Student: What is the target, and where does the binder sit?

Tutor: It is a histidine kinase from Alphaproteobacteria, possibly just one domain of it. The binder, a nanobody, meets a helical surface with a hydrophobic patch and several polar and charged residues.

Student: The target sequence is MIDWARIAELQQDIGAEDFAELTALFLEEVEGVLDTLSDTARPEALAEQFHFLKGSALNIGFRRLAELCALAEHVAISGQPCGAPIARLRKAYAESKALFLSSEGRRALAG

The starting nanobody is QVQLQESGGGLVQAGDSLRLSCTTSGSTRIIISHGWFRQAPGEEREFGASITSGGRTNYADSVKGRFTISRDNAKNTVYLQMNSLKAEDTAVYYCAAAFVGDLESSDEYPYWGQGTQVTVSS

The predicted pose of the binder on its target:
């Protein structure tokens, strides 16, 4: 689900003081794209959105989400319906975010 | 929202130099690294160089020693100085940005500019 080693590296790079704020801002950008996904959009637009989400997921260590976005990008490029891929990646994002925020809260208290 | 805008592309002769610029606007605080990629017609997008907010740089072997990536934090701008240009350097050059450092894979960059054409004639 989550690449905890990546998250630890990100926290070291950003610093504990800014980690919560900067990751929250980054996730708002990701959520903006997630909220606009539509299975009636053109395949090219969906492929671009899935590519953005894949890169974002890799950045924040949401490994399962990144895998689902890669599969969804392939589906869009091949012109297949994206409704089920969109539903799966939205669910994976919600699960990954919940785990991430729980771990972030625990780390902030430990520091 | 993060937006990237490239500039500085153009037509030059082999041996010439060009400097590309990439200006970042919007939520600039979430950007830890920038990269320059290039794509020749019919080819896959190729990594050229990257720089982190702390100033650490990385270069593809094909451009090492000829290209220099740098940044001006006050202007939210990253530069690619391209020296000793060759016909093989002809491509669309893309600026990319990410929330992590030390990235060479285009798959890991969520933010992209529109690209700027660089054409090197022999």

How should I read the results?

Tutor: Every structure and outcome here is computed, not measured. Numbering runs sequentially along each chain, without an antibody scheme. Substitutions are always in the nanobody, and each mutant is built on and compared with the reference, the best design so far.

Student: Take p.Ser27Asn + p.Ile30Phe + p.Phe99Val + p.Ser106Gly. What do the original residues touch?

Tutor: In CDR1, Ser27 grazes target Glu29, and Ile30 packs against target Leu25 and Phe26. In CDR3, Ser106 has no steady partner, while Phe99 contacts target Leu10, Ile14, Leu22, Thr23, Phe26, Asn59 and Ile60. Predicted binding is reduced. Phe30 reaches further, but Val99 keeps only target Leu10, Phe26 and Asn59. Valine may underfill the patch, though nothing isolates its effect.

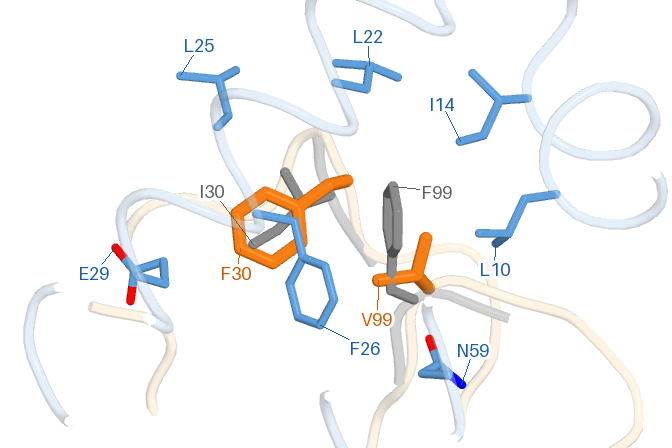
p.Phe99Val and p.Ile30Phe near target Leu10, Leu22 and Phe26, with old side chains gray, new ones orange and target residues blue. Only one of the repeated predictions is pictured each time, with dashes for its possible hydrogen bonds; a bond that most other predictions lack is treated as absent in the text.

Student: What about p.Arg29Asn + p.Glu108Leu?

Tutor: Arg29 forms a salt bridge with target Glu21 and lies against target Leu22. Glu108 rests on target Leu58 and makes a backbone hydrogen bond with target Asn59. The calculation strongly disfavors the pair and finds no reliable binding geometry. Removing either charge could be responsible.

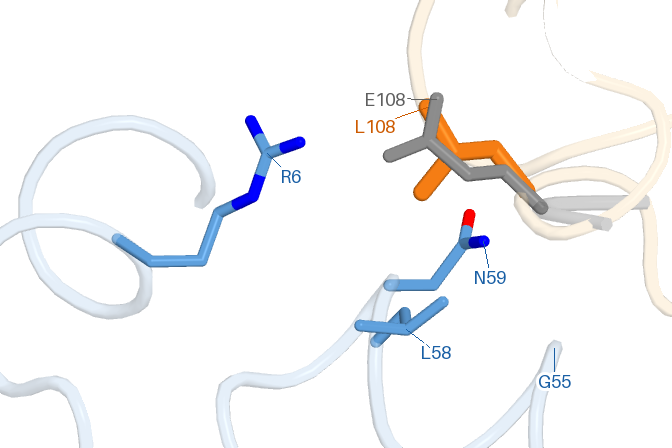
p.Glu108Leu beside target Leu58 and Asn59.

Student: And p.Ser27Glu + p.Arg29Lys + p.Ile30Tyr + p.Asp107Arg?

Tutor: This alters those three CDR1 contacts, plus Asp107 in CDR3, which forms a salt bridge with target Lys54. Predicted binding falls sharply, leaving no trustworthy placement. Arginine facing lysine would turn attraction into repulsion, one plausible cause among several.

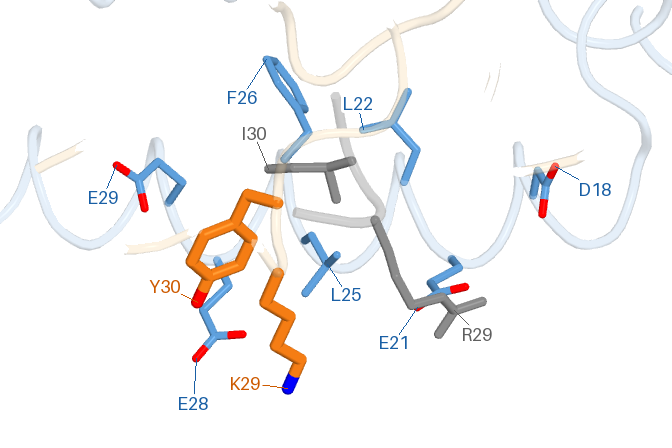
p.Ile30Tyr and p.Arg29Lys near target Glu21, Leu22, Leu25 and Phe26.

Student: How does p.Ser27Glu + p.Arg29Lys + p.Leu103Pro + p.Asp107Tyr fare?

Tutor: Arg29 and Asp107 supply the two salt bridges, while Ser27 and Leu103 only brush target Glu29 and Asn59, respectively. The mutant is disfavored. Lys29 stays positive but misses target Glu21, and Tyr107 packs on target Lys54 and Leu58 without pairing charges. A new bridge from binder Arg56 to target Asp13 apparently cannot compensate.

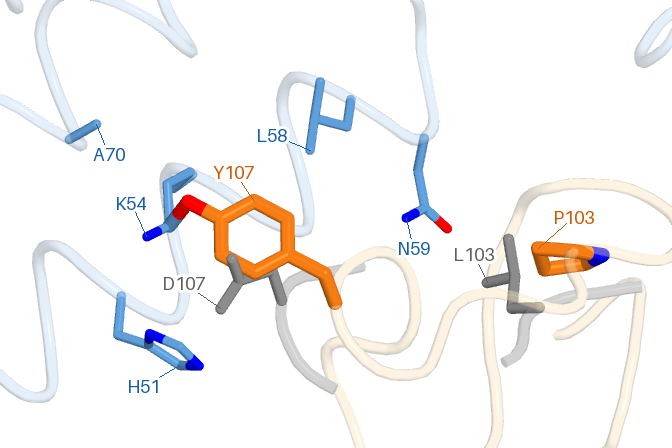
p.Asp107Tyr and p.Leu103Pro near target Lys54, Leu58 and Asn59.

Student: What happens with p.Ala98Gly + p.Glu104Arg?

Tutor: Both lie in CDR3, where Ala98 skims target Asn59 and Glu104 has no stable contact. Predicted binding is reduced. Their contacts hardly change, so they offer no explanation, although glycine might loosen the loop.

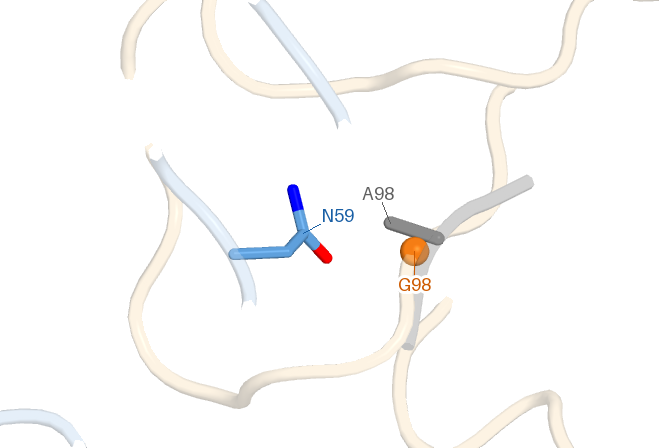
p.Ala98Gly beside target Asn59.

Student: What does p.Pro110Tyr do?

Tutor: Pro110, in CDR3, nestles against target Phe52, Gly55, Ser56 and Asn59. The calculation disfavors the substitution. Tyrosine keeps those partners and adds target Phe26, so more contact is not necessarily better. Proline's compact, rigid ring may suit both this surface and the loop's shape.

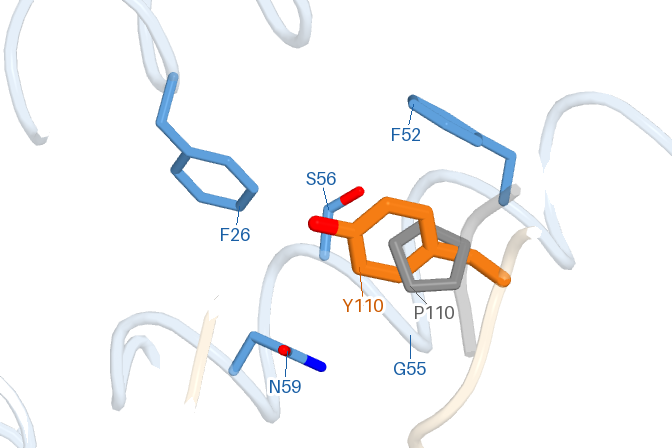
p.Pro110Tyr among target Phe26, Phe52, Gly55, Ser56 and Asn59.

Student: Consider p.Ile30Leu + p.Ala98Ser + p.Phe99Leu + p.Leu103Met.

Tutor: Ile30 and Phe99 cover the hydrophobic patch, and Ala98 and Leu103 lightly touch target Asn59. Predicted binding drops. Leu30 adds target Leu22, but Leu99 retains only the partners valine did. Branched aliphatic side chains may fit position 99 poorly, though neither is tested alone.

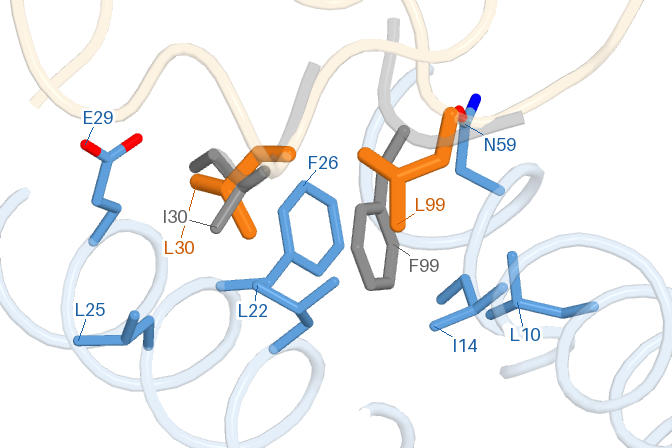
p.Phe99Leu and p.Ile30Leu near target Leu10, Leu22, Leu25 and Phe26.

Student: And p.Phe99Met alone?

Tutor: It replaces the ring that spans the patch from target Leu10 to Ile60. Predicted binding is essentially unchanged. Met99 also keeps just target Leu10, Phe26 and Asn59, so a narrower footprint cannot by itself explain the valine and leucine results. Binder Tyr111 gains a hydrogen bond to target Glu29, perhaps offsetting the lost packing.

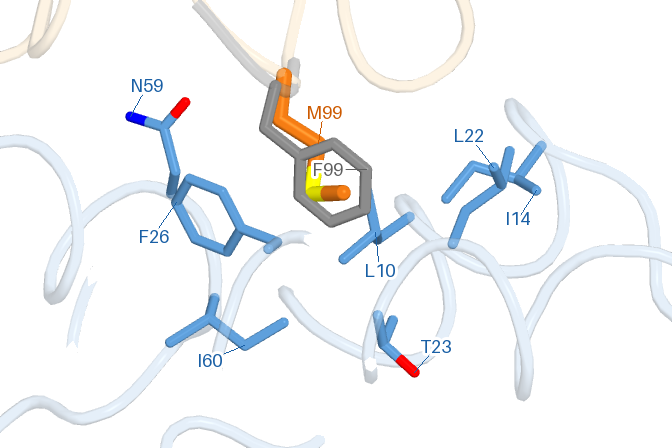
p.Phe99Met with target Leu10, Ile14, Leu22, Phe26 and Asn59.

Student: What of p.Ile30Val + p.Ile32Phe + p.Asp107Asn + p.Pro110Ala?

Tutor: Ile30 and Pro110 provide packing, Asp107 pairs with target Lys54, and Ile32 in CDR1 grazes target Ile14. This combination is heavily disfavored, with no dependable complex predicted. Shrinking two packing residues while neutralizing a salt bridge probably removes too much.

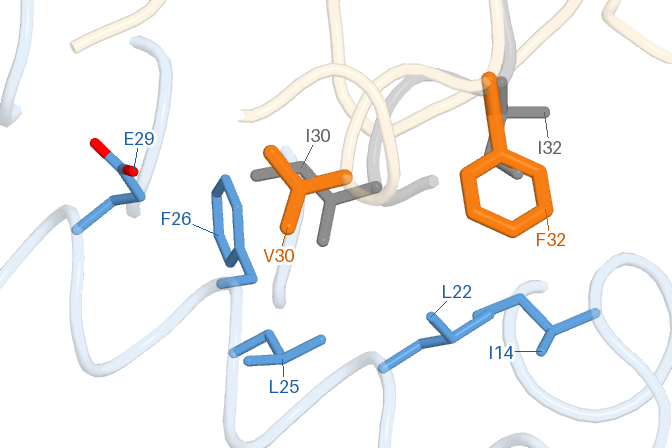
p.Ile30Val and p.Ile32Phe near target Ile14, Leu25 and Phe26.

Student: How about p.Ser27Thr + p.Phe99Met?

Tutor: Ser27 only just reaches target Glu29, and Phe99 sits in the patch. Predicted binding is improved, and this becomes the reference. Thr27 hydrogen-bonds to target Glu29, as does binder Tyr111, while Met99 now also reaches target Leu22 and Thr23. Since methionine alone is neutral, threonine probably makes the difference, by itself or in combination, offering a hydroxyl for bonding and a methyl for packing.

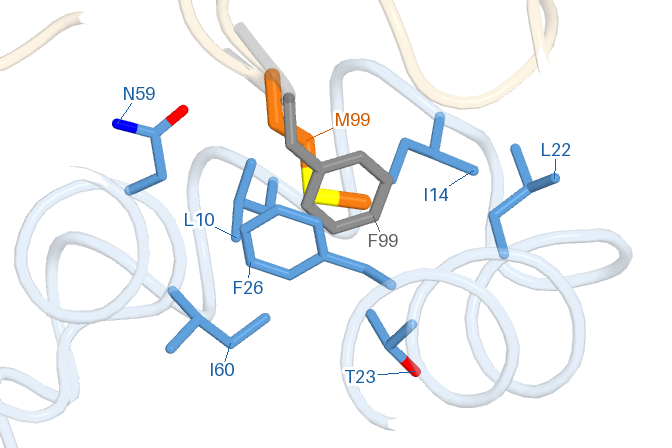
p.Phe99Met amid target Leu10, Leu22, Thr23, Phe26 and Asn59.

Student: What follows from p.Thr27Asn + p.Val100Trp + p.Asp107His + p.Pro110Leu?

Tutor: Thr27 bonds to target Glu29, Val100 leans on target Asn59, Asp107 pairs with target Lys54, and Pro110 sits against target Gly55 and its neighbors. Predicted binding is greatly reduced, and the placement becomes uncertain. Added bulk and the missing charge are both suspects.

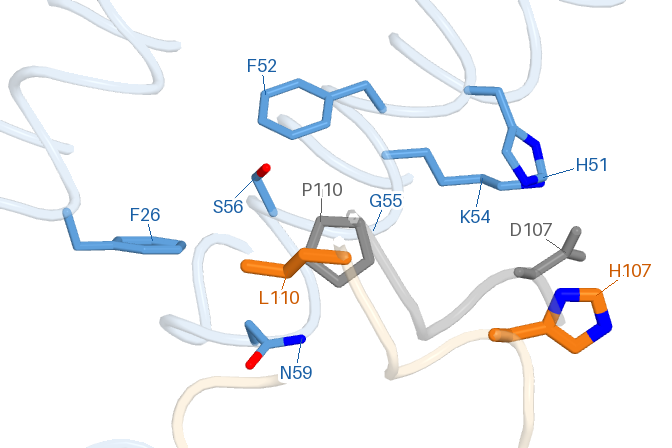
p.Pro110Leu and p.Asp107His near target Phe52, Lys54 and Gly55.

Student: And p.Val100Ala?

Tutor: That trims the CDR3 side chain resting on target Asn59. The calculation favors it, so it joins the reference. Ala100 only brushes target Arg6 and Asn59, but neighboring Met99 gains a backbone hydrogen bond with target Arg6. The smaller side chain may let the loop settle better.

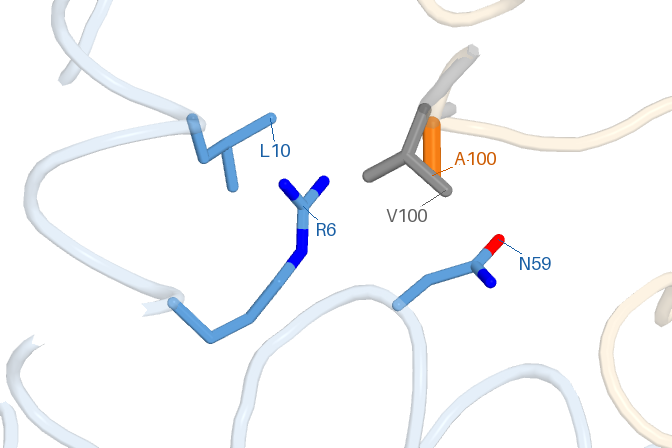
p.Val100Ala near target Arg6, Leu10 and Asn59.

Student: What does p.Asn58Asp bring?

Tutor: Binder Asn58, in CDR2, has no steady contact with the target. Predicted binding is much reduced. Aspartate has no contact either, yet Met99 loses its bond to target Arg6, while Ile30 and Ala100 gain contacts. The effect seems indirect, and these shifts do not explain its size.

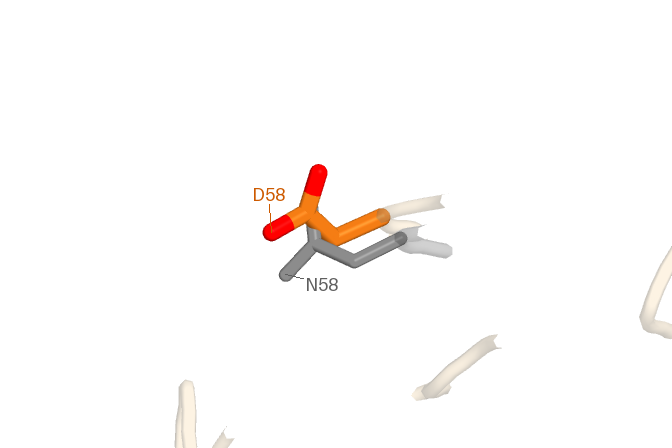
p.Asn58Asp, with no target residue near enough to draw.

Student: What about p.Ser106Tyr + p.Pro110Tyr?

Tutor: Ser106 now makes a backbone hydrogen bond with target His51, and Pro110 holds its usual spot. The pair is disfavored. Tyr106 trades that bond for packing, Tyr110 again adds target Phe26, and the bond between Met99 and target Arg6 disappears. Tyr110 is disfavored alone, so Tyr106 need not be to blame.

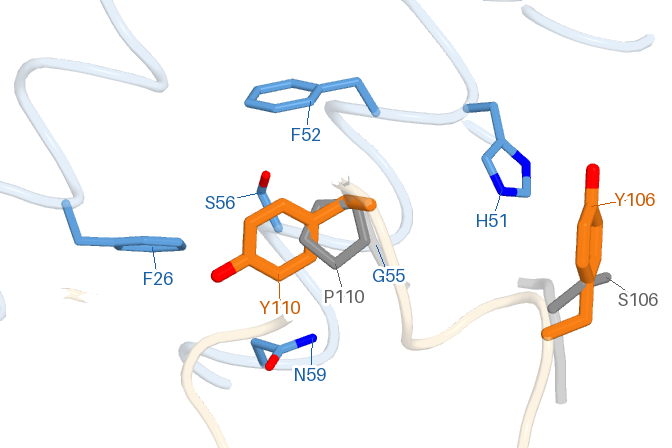
p.Pro110Tyr and p.Ser106Tyr near target Phe26, His51 and Phe52.

Student: How does p.Tyr109Val compare?

Tutor: Tyr109, in CDR3, makes only glancing contact with target His51. The calculation strongly disfavors this substitution. Val109 grazes target Gly55. Despite some gains elsewhere, Asp107 stops packing on target Lys54, and the hydrogen bonds from Met99 to target Arg6 and Tyr111 to target Glu29 vanish. The tyrosine probably braces the loop.

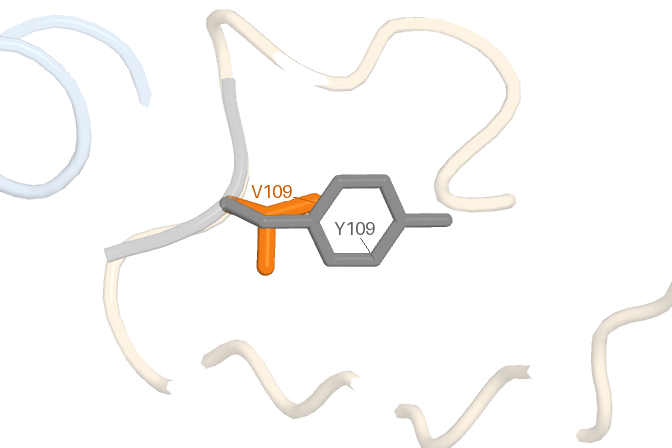
p.Tyr109Val, with no target residue within drawing range.

Student: And p.Ser106Leu + p.Asp107Gly + p.Tyr109Asp + p.Tyr111His?

Tutor: Ser106 and Tyr109 meet target His51, Asp107 pairs with target Lys54, and Tyr111 touches target Phe52 and bonds to target Glu29. Predicted binding declines steeply, with no credible arrangement found. Losing a salt bridge and the presumed brace together could account for that.

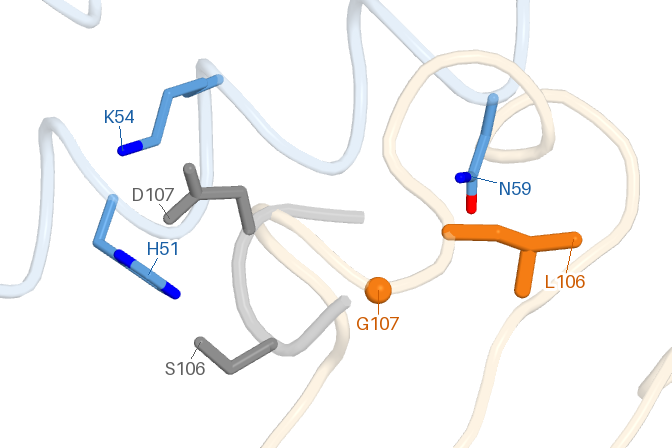
p.Asp107Gly and p.Ser106Leu, overlaid on the reference pose, near target His51, Lys54 and Asn59.

Student: What happens with p.Ile32Leu + p.Gly54Asp + p.Gly101Asp + p.Glu104Arg?

Tutor: Ile32 now skims target Leu10 and Asp13. Binder Gly54 in CDR2, and Gly101 and Glu104 in CDR3, have no steady partners. The mutant is favored and becomes the reference. Leu32 adds a light touch on target Ile14, Asp54 and Arg104 make no lasting contact, and Asp101 lands near the like-charged target Asp13. These contacts do not explain the gain, and no single substitution can be credited.

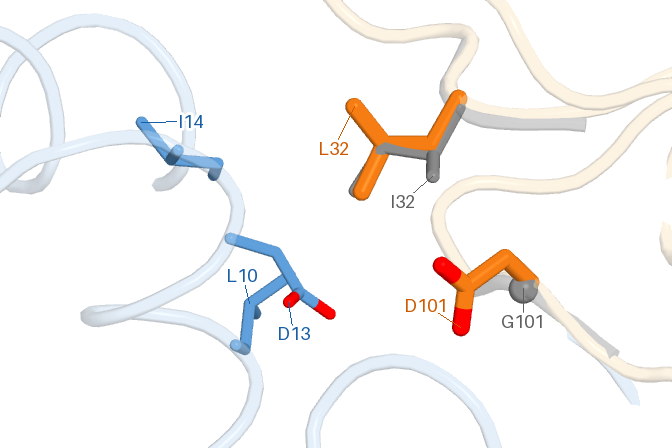
p.Ile32Leu and p.Gly101Asp near target Leu10, Asp13 and Ile14.

Student: Which design is best overall?

Tutor: That one, carrying p.Ser27Thr + p.Ile32Leu + p.Gly54Asp + p.Phe99Met + p.Val100Ala + p.Gly101Asp + p.Glu104Arg. Its interface is confidently modelled, and predicted binding is greatly improved over the start.

Its sequence is QVQLQESGGGLVQAGDSLRLSCTTSGTTRIILSHGWFRQAPGEEREFGASITSDGRTNYADSVKGRFTISRDNAKNTVYLQMNSLKAEDTAVYYCAAAMADDLRSSDEYPYWGQGTQVTVSS

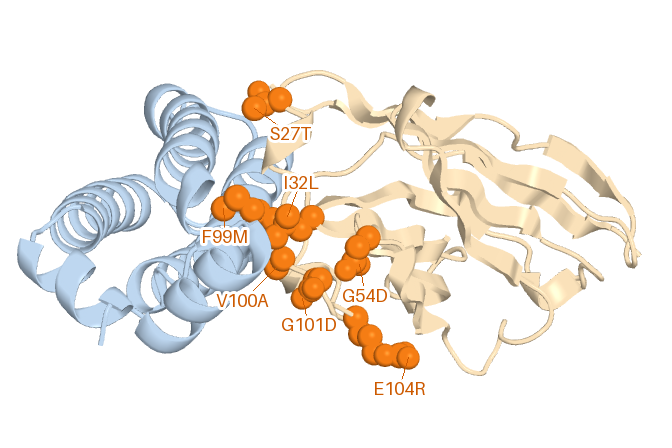
The whole final complex, with the target pale blue, the binder pale orange and side chains that differ from the start as orange spheres.

Student: So what does this target want from a binder?

Tutor: The predictions favor hydrophobic cover for target Leu10, Leu22 and Phe26, supplied by binder Ile30 and methionine or phenylalanine at 99, with a small alanine at 100. They favor compact Pro110 against target Phe52 and Gly55, alongside Tyr111. Threonine suits position 27, although in the final model it packs on target Leu25 instead of bonding to target Glu29.

The best designs also keep salt bridges from Arg29 to target Glu21 and Asp107 to target Lys54, though neither is tested alone. Backbone hydrogen bonds tie Met99 to target Arg6 and Asn59, Glu108 to target Asn59, and Ser106 to target His51.

The predictions argue against tyrosine at 110, valine at 109, aspartate at binder position 58, and combinations that remove either salt bridge. Even a residue that scarcely meets the target may be worth keeping.